# Reshaping a minibinder against an FHA domain-containing protein

The target is an FHA domain-containing protein: MASLSQLVDNVVVNTFELQQPVIRIGRRPDNNICIDEISVSGQHAVIEVVPNAYLEGTVDFYIVDSNSTNGTFVNDLRVEGRQRLNSNDMIRIGWNEFRFIDEEENALEKTAYILD

The starting minibinder is: SEEALSAFLDTLSKEEFLEILNDLFKAIVLIAQSLEEAEGQSPARVEKDKRKFKRWSKLFAFMLKKLAQ

Modelled complex:
Amino acid sequence: MASLSQLVDNVVVNTFELQQPVIRIGRRPDNNICIDEISVSGQHAVIEVVPNAYLEGTVDFYIVDSNSTNGTFVNDLRVEGRQRLNSNDMIRIGWNEFRFIDEEENALEKTAYILD
Amino acid sequence: SEEALSAFLDTLSKEEFLEILNDLFKAIVLIAQSLEEAEGQSPARVEKDKRKFKRWSKLFAFMLKKLAQ
């Protein structure tokens, strides 16, 4: 339903499904998403999947920087606290870029464009 | 176009139609909540989310009108 698509020169090279309540991202192999690259901290960031308080059966996605050396960025802005993710947000971790994808949202958008 | 959308919607079972309508309602609520939490977000993302909200609201209204036929 939701995923991170890793981008190199605007081309998707990896896709990671976000199916756990907490997705740890970092250089160490014990992370759910392991990025073995020196620009990435051992435990760099966390994506939290949180039940929506208003809509039963839906979830919100948040990203939190785990006190990383190089920071975590969403749409070119440094994450300072807990930040909400929406579909097509661009996430940067070190030298690595990811696009957050919500397939359900994208399907609705495709349908909405028929009206145009 | 409205004609193209109406034709597409006519291919759906009643169950499929209602599922899309429900999912669309949920998406509209979520994007509205995202706009409420816009503090610290880029202006480009906020503008994109506003356009999504408008587009999804139009689709929702169209589907409700078609359902009432």
């Amino acid at each position: 339903m939701a995923s991170l698509s890793q981008l190199v020169d605007n081309v998707v090279v990896n896709t990671f499904e976000l199916q756990q309540p907490v997705i740890r991202i970092g250089r160490r192999p014990d992370n759910n998403i392991c990025i073995d690259e020196i620009s990435v901290s051992g435990q760099h960031a966390v994506i939290e999947v949180v039940p929506n308080a208003y809509l039963e059966g839906t979830v919100d996605f948040y990203i939190v920087d785990s006190n990383s050396t190089n920071g975590t960025f969403v749409n070119d802005l440094r994450v300072e606290g807990r930040q909400r993710l929406n579909s097509n947000d661009m996430i940067r971790i070190g030298w690595n870029e990811f696009r957050f994808i919500d397939e359900e949202e994208n399907a609705l958008e495709k349908t909405a464009y028929i009206l145009d | 176009s409205e004609e193209a959308l109406s034709a597409f919607l006519d291919t759906l079972s009643k169950e499929e139609f209602l599922e899309i309508l429900n999912d669309l309602f949920k998406a509209i609520v979520l994007i509205a909540q995202s706009l409420e939490e816009a503090e610290g977000q880029s202006p480009a993302r906020v503008e994109k989310d506003k356009r999504k909200f408008k587009r999804w609201s139009k689709l929702f209204a169209f589907m409700l009108k078609k359902l009432a036929q």

All structures and binding outcomes here are computed predictions, not measurements.

## S1T

Binder Ser1 makes backbone-to-backbone hydrogen bonds with target Ile114, Leu115 and Asp116. Its replacement by threonine is predicted to be neutral, so the starting design remains the parent sequence, the best so far and the basis of the next variant. The bonds to Ile114 and Leu115 persist, probably because they depend little on the side chain.

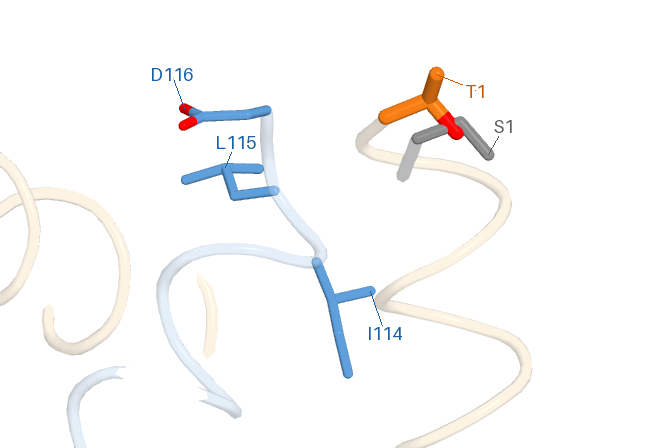
S1T near target Ile114, Leu115 and Asp116, with the old side chain gray, the new one orange and target residues blue. Throughout, dashed lines are the polar contacts of just the one model drawn; only those that persist from model to model count as bonds in the text.

## Q33L

In binder helix 2, Gln33 hydrogen-bonds to target Asn52 and rests against Tyr54. Predicted affinity is essentially unchanged with leucine, which is not kept. The Tyr54 contact survives without the hydrogen bond, suggesting that this bond is dispensable.

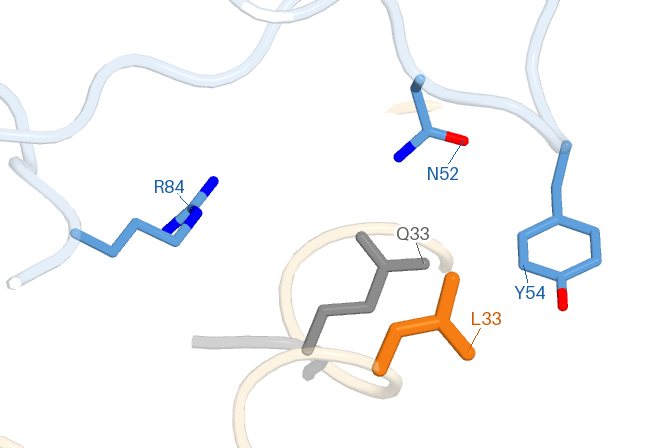
Q33L beside target Asn52, Tyr54 and Arg84.

## L30D

Binder Leu30, also in helix 2, lies against target Leu55. The aspartate variant is predicted to bind more weakly and is dropped. No reliable binding arrangement emerges, but burying a charge against leucine is likely to be costly.

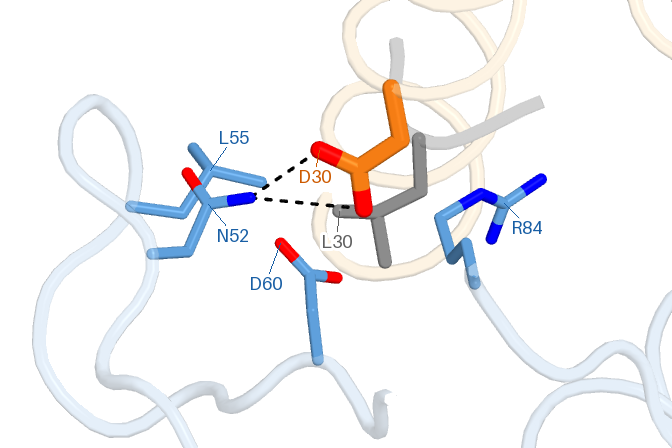
L30D with target Asn52, Leu55, Asp60 and Arg84.

## L30F

Phenylalanine now replaces the same binder leucine beside target Leu55. Predicted affinity decreases, so Leu30 stays. The binder's placement is again uncertain. Together, the two replacements suggest that size and shape matter here as well as hydrophobicity.

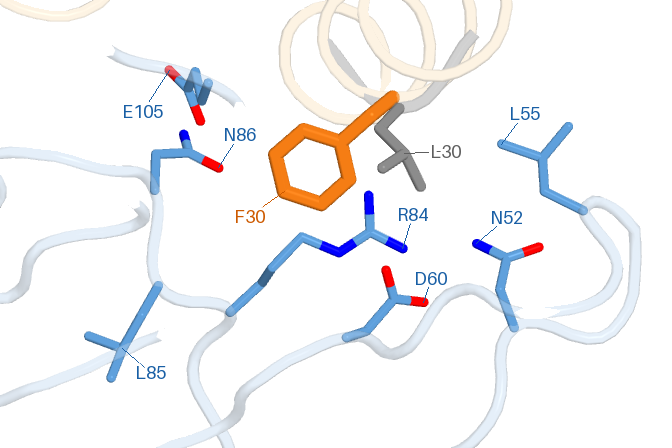
L30F among target residues including Leu55, Arg84 and Asn86.

## L59I

In binder helix 3, Leu59 contacts target Thr111 and Ala112. With isoleucine, the variant is predicted to bind more tightly and becomes the parent sequence.

The binder shifts, bringing Ile59 against target Leu115 and Asp116. Binder Phe8 and Ile20 also reach Leu115, and binder Leu24 meets Ala112, while Ser1 loses its backbone bonds to the target. The gain plausibly comes from this broader repacking around the target helix.

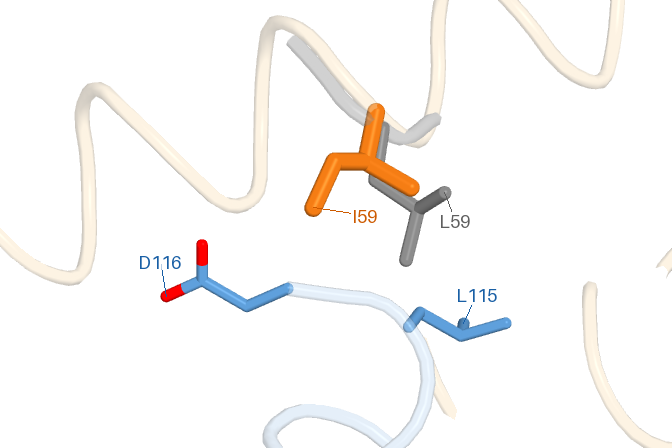
L59I near target Leu115 and Asp116, with the old binder overlaid on the new pose.

## A27E

Ala27 in binder helix 2 sits against target Leu108. Glutamate is predicted to be deleterious and is discarded. It still touches Leu108 but also reaches target Glu109, where repulsion between the two carboxylates probably outweighs the extra contact.

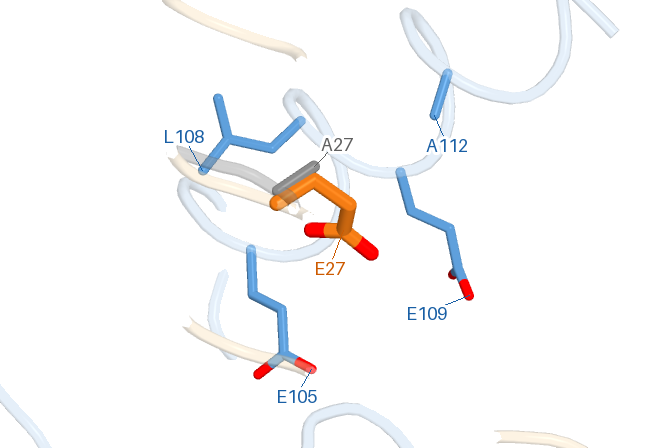
A27E with target Glu105, Leu108, Glu109 and Ala112.

## D23I/G40D/R45L

Binder Asp23 in helix 2 contacts target Leu108 and Thr111, and the binder's loop residue Gly40 grazes target Leu77 and Gln83. Binder Arg45 in helix 3 touches target Asn86 and forms a salt bridge with Asp89.

This variant is predicted to bind far worse and is set aside. It cannot be placed reliably on the target. Losing the salt bridge may contribute, but the effects of the replacements cannot be separated.

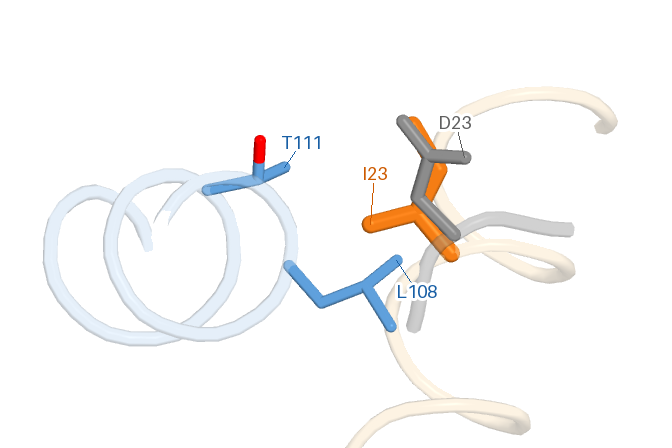
D23I beside target Leu108 and Thr111.

## G40N

Binder Gly40, which only brushes target Leu77 and Gln83, now changes alone. Asparagine is predicted to be neutral, and glycine stays. Asn40 settles against Gln83, while binder Glu37 trades its contacts with target Tyr62 for a hydrogen bond to the backbone of target Arg84. These changes may cancel.

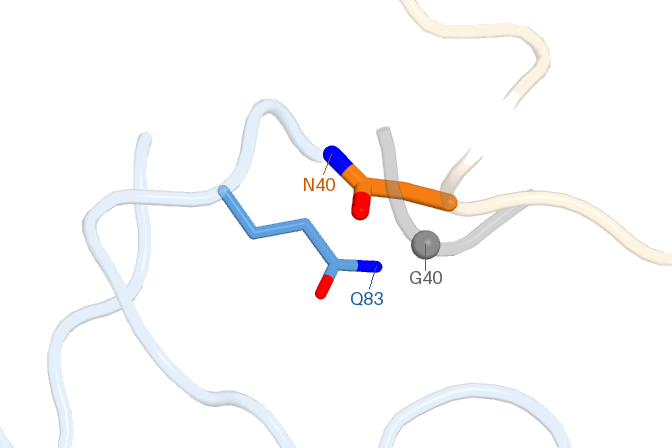
G40N next to target Gln83.

## K26M

Lys26 in binder helix 2 lies against target Leu55 and Leu108. Methionine is predicted to weaken binding greatly, so lysine is retained. Methionine touches both leucines too, leaving the loss unexplained by the contacts. Lysine's positive charge may matter on this acidic target.

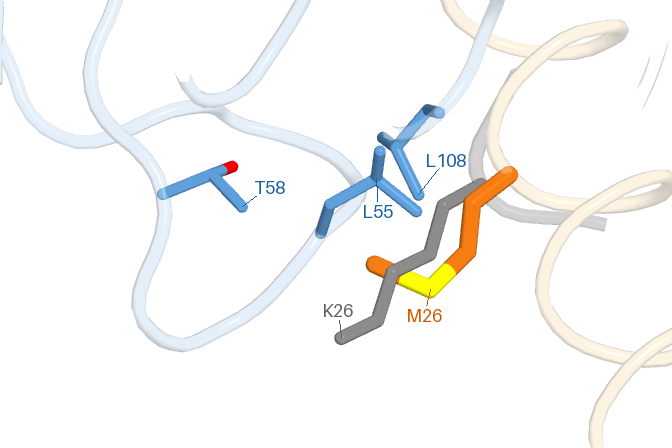
K26M with target Leu55, Thr58 and Leu108.

## S34N

Ser34 in binder helix 2 hydrogen-bonds to target Asn86. Predicted affinity increases with asparagine, which enters the parent sequence. Asn34 bonds to both target Arg84 and Asn86, and binder Arg45 gains a hydrogen bond to Asn86. The longer amide, both a donor and an acceptor, seems suited to bridging this polar patch.

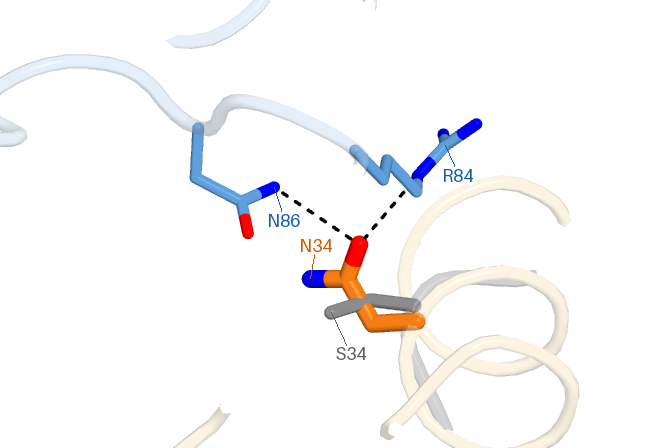
S34N beside target Arg84 and Asn86.

## N34D

Binder Asn34, bonded to target Arg84 and Asn86, becomes the similarly shaped aspartate. The variant is predicted to bind much more weakly and is not kept.

Asp34 forms a salt bridge with Arg84 and retains the Asn86 bond, but lies near target Glu105. Binder Glu37 also loses its packing against target Tyr62 and Arg84, and binder Gln41 its bond to the Arg84 backbone. Repulsion and disturbed neighbors probably cost more than the salt bridge provides.

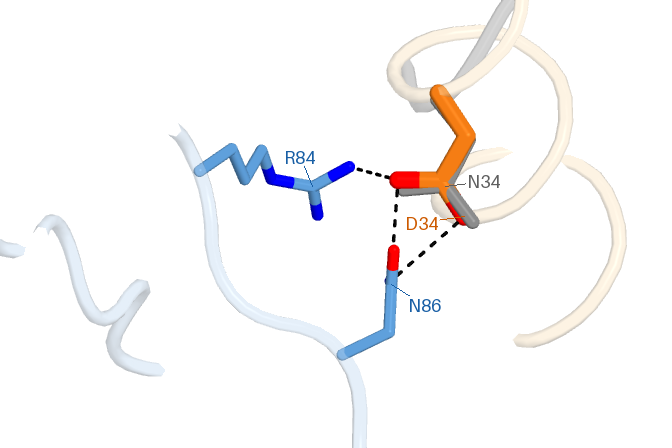
N34D beside target Arg84 and Asn86.

## I59K

Binder Ile59 rests against target Leu115 and Asp116. Lysine leaves predicted affinity about the same, so isoleucine remains. Lys59 preserves both contacts and adds a salt bridge to Asp116, whose benefit may be offset by the cost of drawing charges out of water.

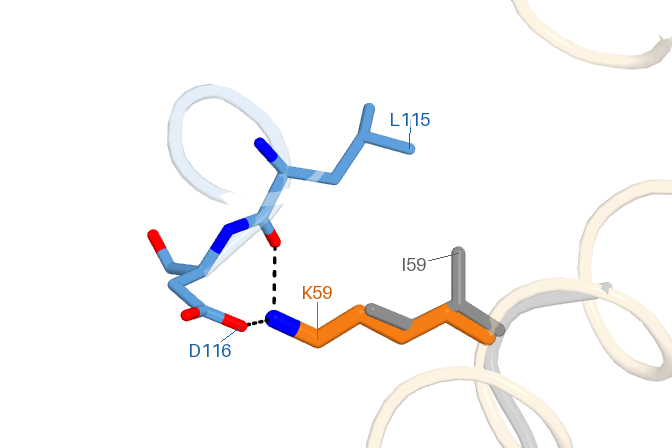
I59K near target Leu115 and Asp116.

## I20A/A38P/L64E

Ile20 in binder helix 2 touches target Leu115, whereas binder Ala38 in the loop and Leu64 in helix 3 have no persistent target contact. The combination is predicted to be beneficial and becomes the parent sequence.

Ala20 only skims target Thr111 and Leu115, and Pro38 and Glu64 remain off the interface. Binder Phe8 and Met63 gain contacts with target Ile114 and Leu115, respectively, and binder Asp23 hydrogen-bonds to Thr111. A smaller side chain, a stiffer loop or a more polar surface could each help, but none is tested alone.

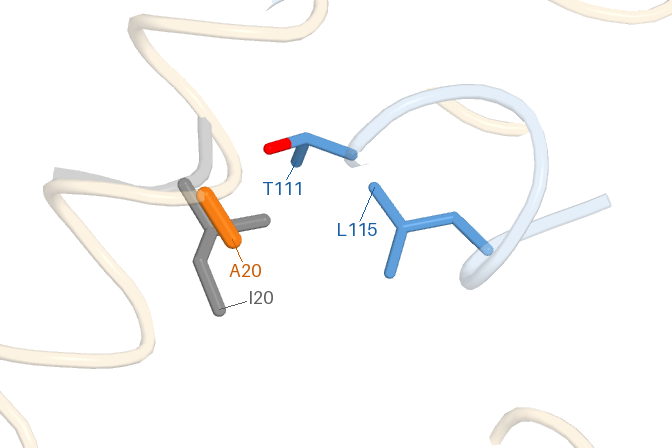
I20A with target Thr111 and Leu115.

## A27G/E37D/R45Q

Binder Ala27 touches target Leu108, the binder's loop residue Glu37 contacts and hydrogen-bonds to target Tyr62, and binder Arg45 meets target Asn86. Predicted affinity decreases sharply, and the parent sequence stands.

Gly27 scarcely reaches Leu108, while Asp37 and Gln45 have no lasting target contact. Shortening all three side chains probably loosens the interface, and glycine may destabilize the helix, though their individual shares are unknown.

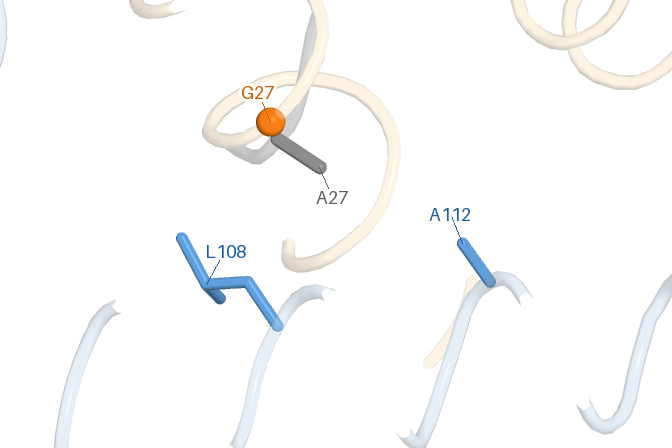
A27G near target Leu108 and Ala112.

## D23N/W56N/E64L

Binder Asp23 contacts target Leu108 and Thr111, hydrogen-bonding to the latter. In binder helix 3, Trp56 covers target Glu109 and Ala112, while binder Glu64 is off the interface. The variant is predicted to bind worse and is dropped.

Asn23 keeps its packing without the hydrogen bond, Asn56 hardly reaches Ala112, and Leu64 finds no steady partner. Losing the broad tryptophan ring is a plausible cause, though it is not isolated.

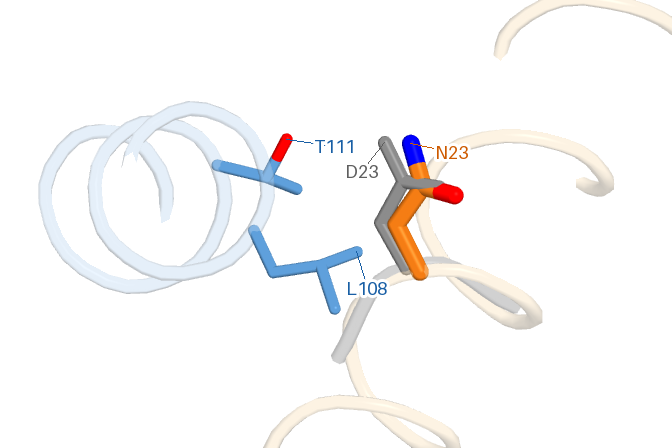
D23N beside target Leu108 and Thr111.

## K58E

Lys58 in binder helix 3 has no regular contact with the target. Reversing its charge is predicted to be neutral, and the parent sequence is unchanged. Glu58 also stays off the interface, which probably explains the tolerance.

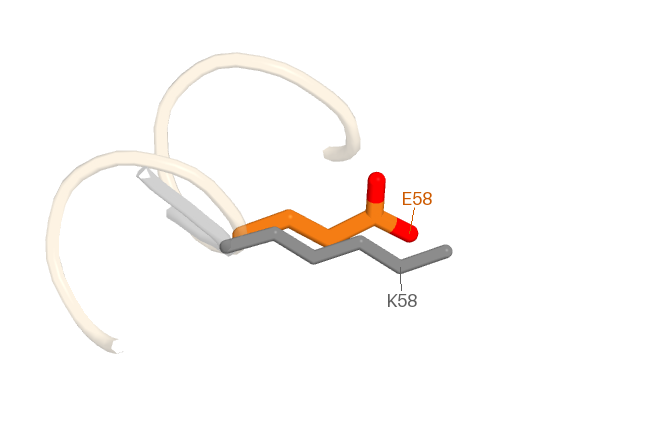
K58E, with no target residue close enough to be drawn.

## The final design and what the target favors

The best design carries I20A/S34N/A38P/L59I/L64E and is predicted to bind far more tightly than the start, with a confidently modelled interface: SEEALSAFLDTLSKEEFLEALNDLFKAIVLIAQNLEEPEGQSPARVEKDKRKFKRWSKIFAFMEKKLAQ

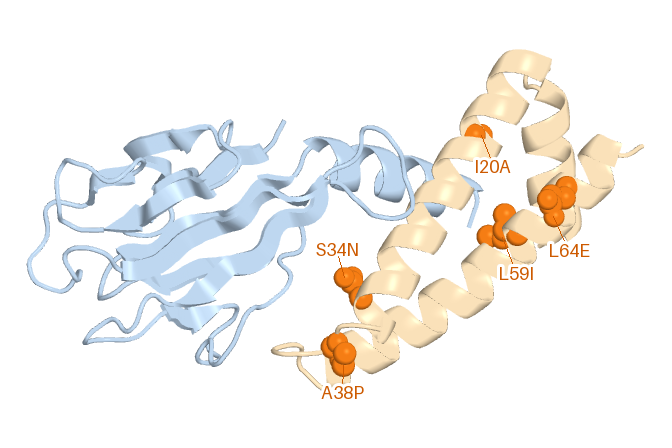
The final complex, with the target pale blue, the binder pale orange and side chains that differ from the start as orange spheres.

The predictions favor a largely nonpolar face against the target helix from Leu108 to Leu115, supplied by binder Leu5, Phe8, Leu24, Ala27, Trp56, Ile59 and Met63. Alanine suits position 27 better than glutamate, while position 59 accepts isoleucine or lysine. Beside target Leu55, the favored binder residues are lysine at 26 and a medium-sized aliphatic leucine at 30.

At target Arg84 and Asn86, the predictions favor a neutral amide at binder position 34. The long polar side chains of binder Glu37 and Arg45 appear worth keeping, as do Asp23 and the bulky Trp56, although that evidence comes only from combined replacements.

The changes to avoid, on these predictions, are acidic side chains at binder positions 27, 30 and 34, phenylalanine at 30 and methionine at 26. An added salt bridge does not by itself ensure higher predicted affinity, so each needs to be judged alongside the surrounding charges and packing.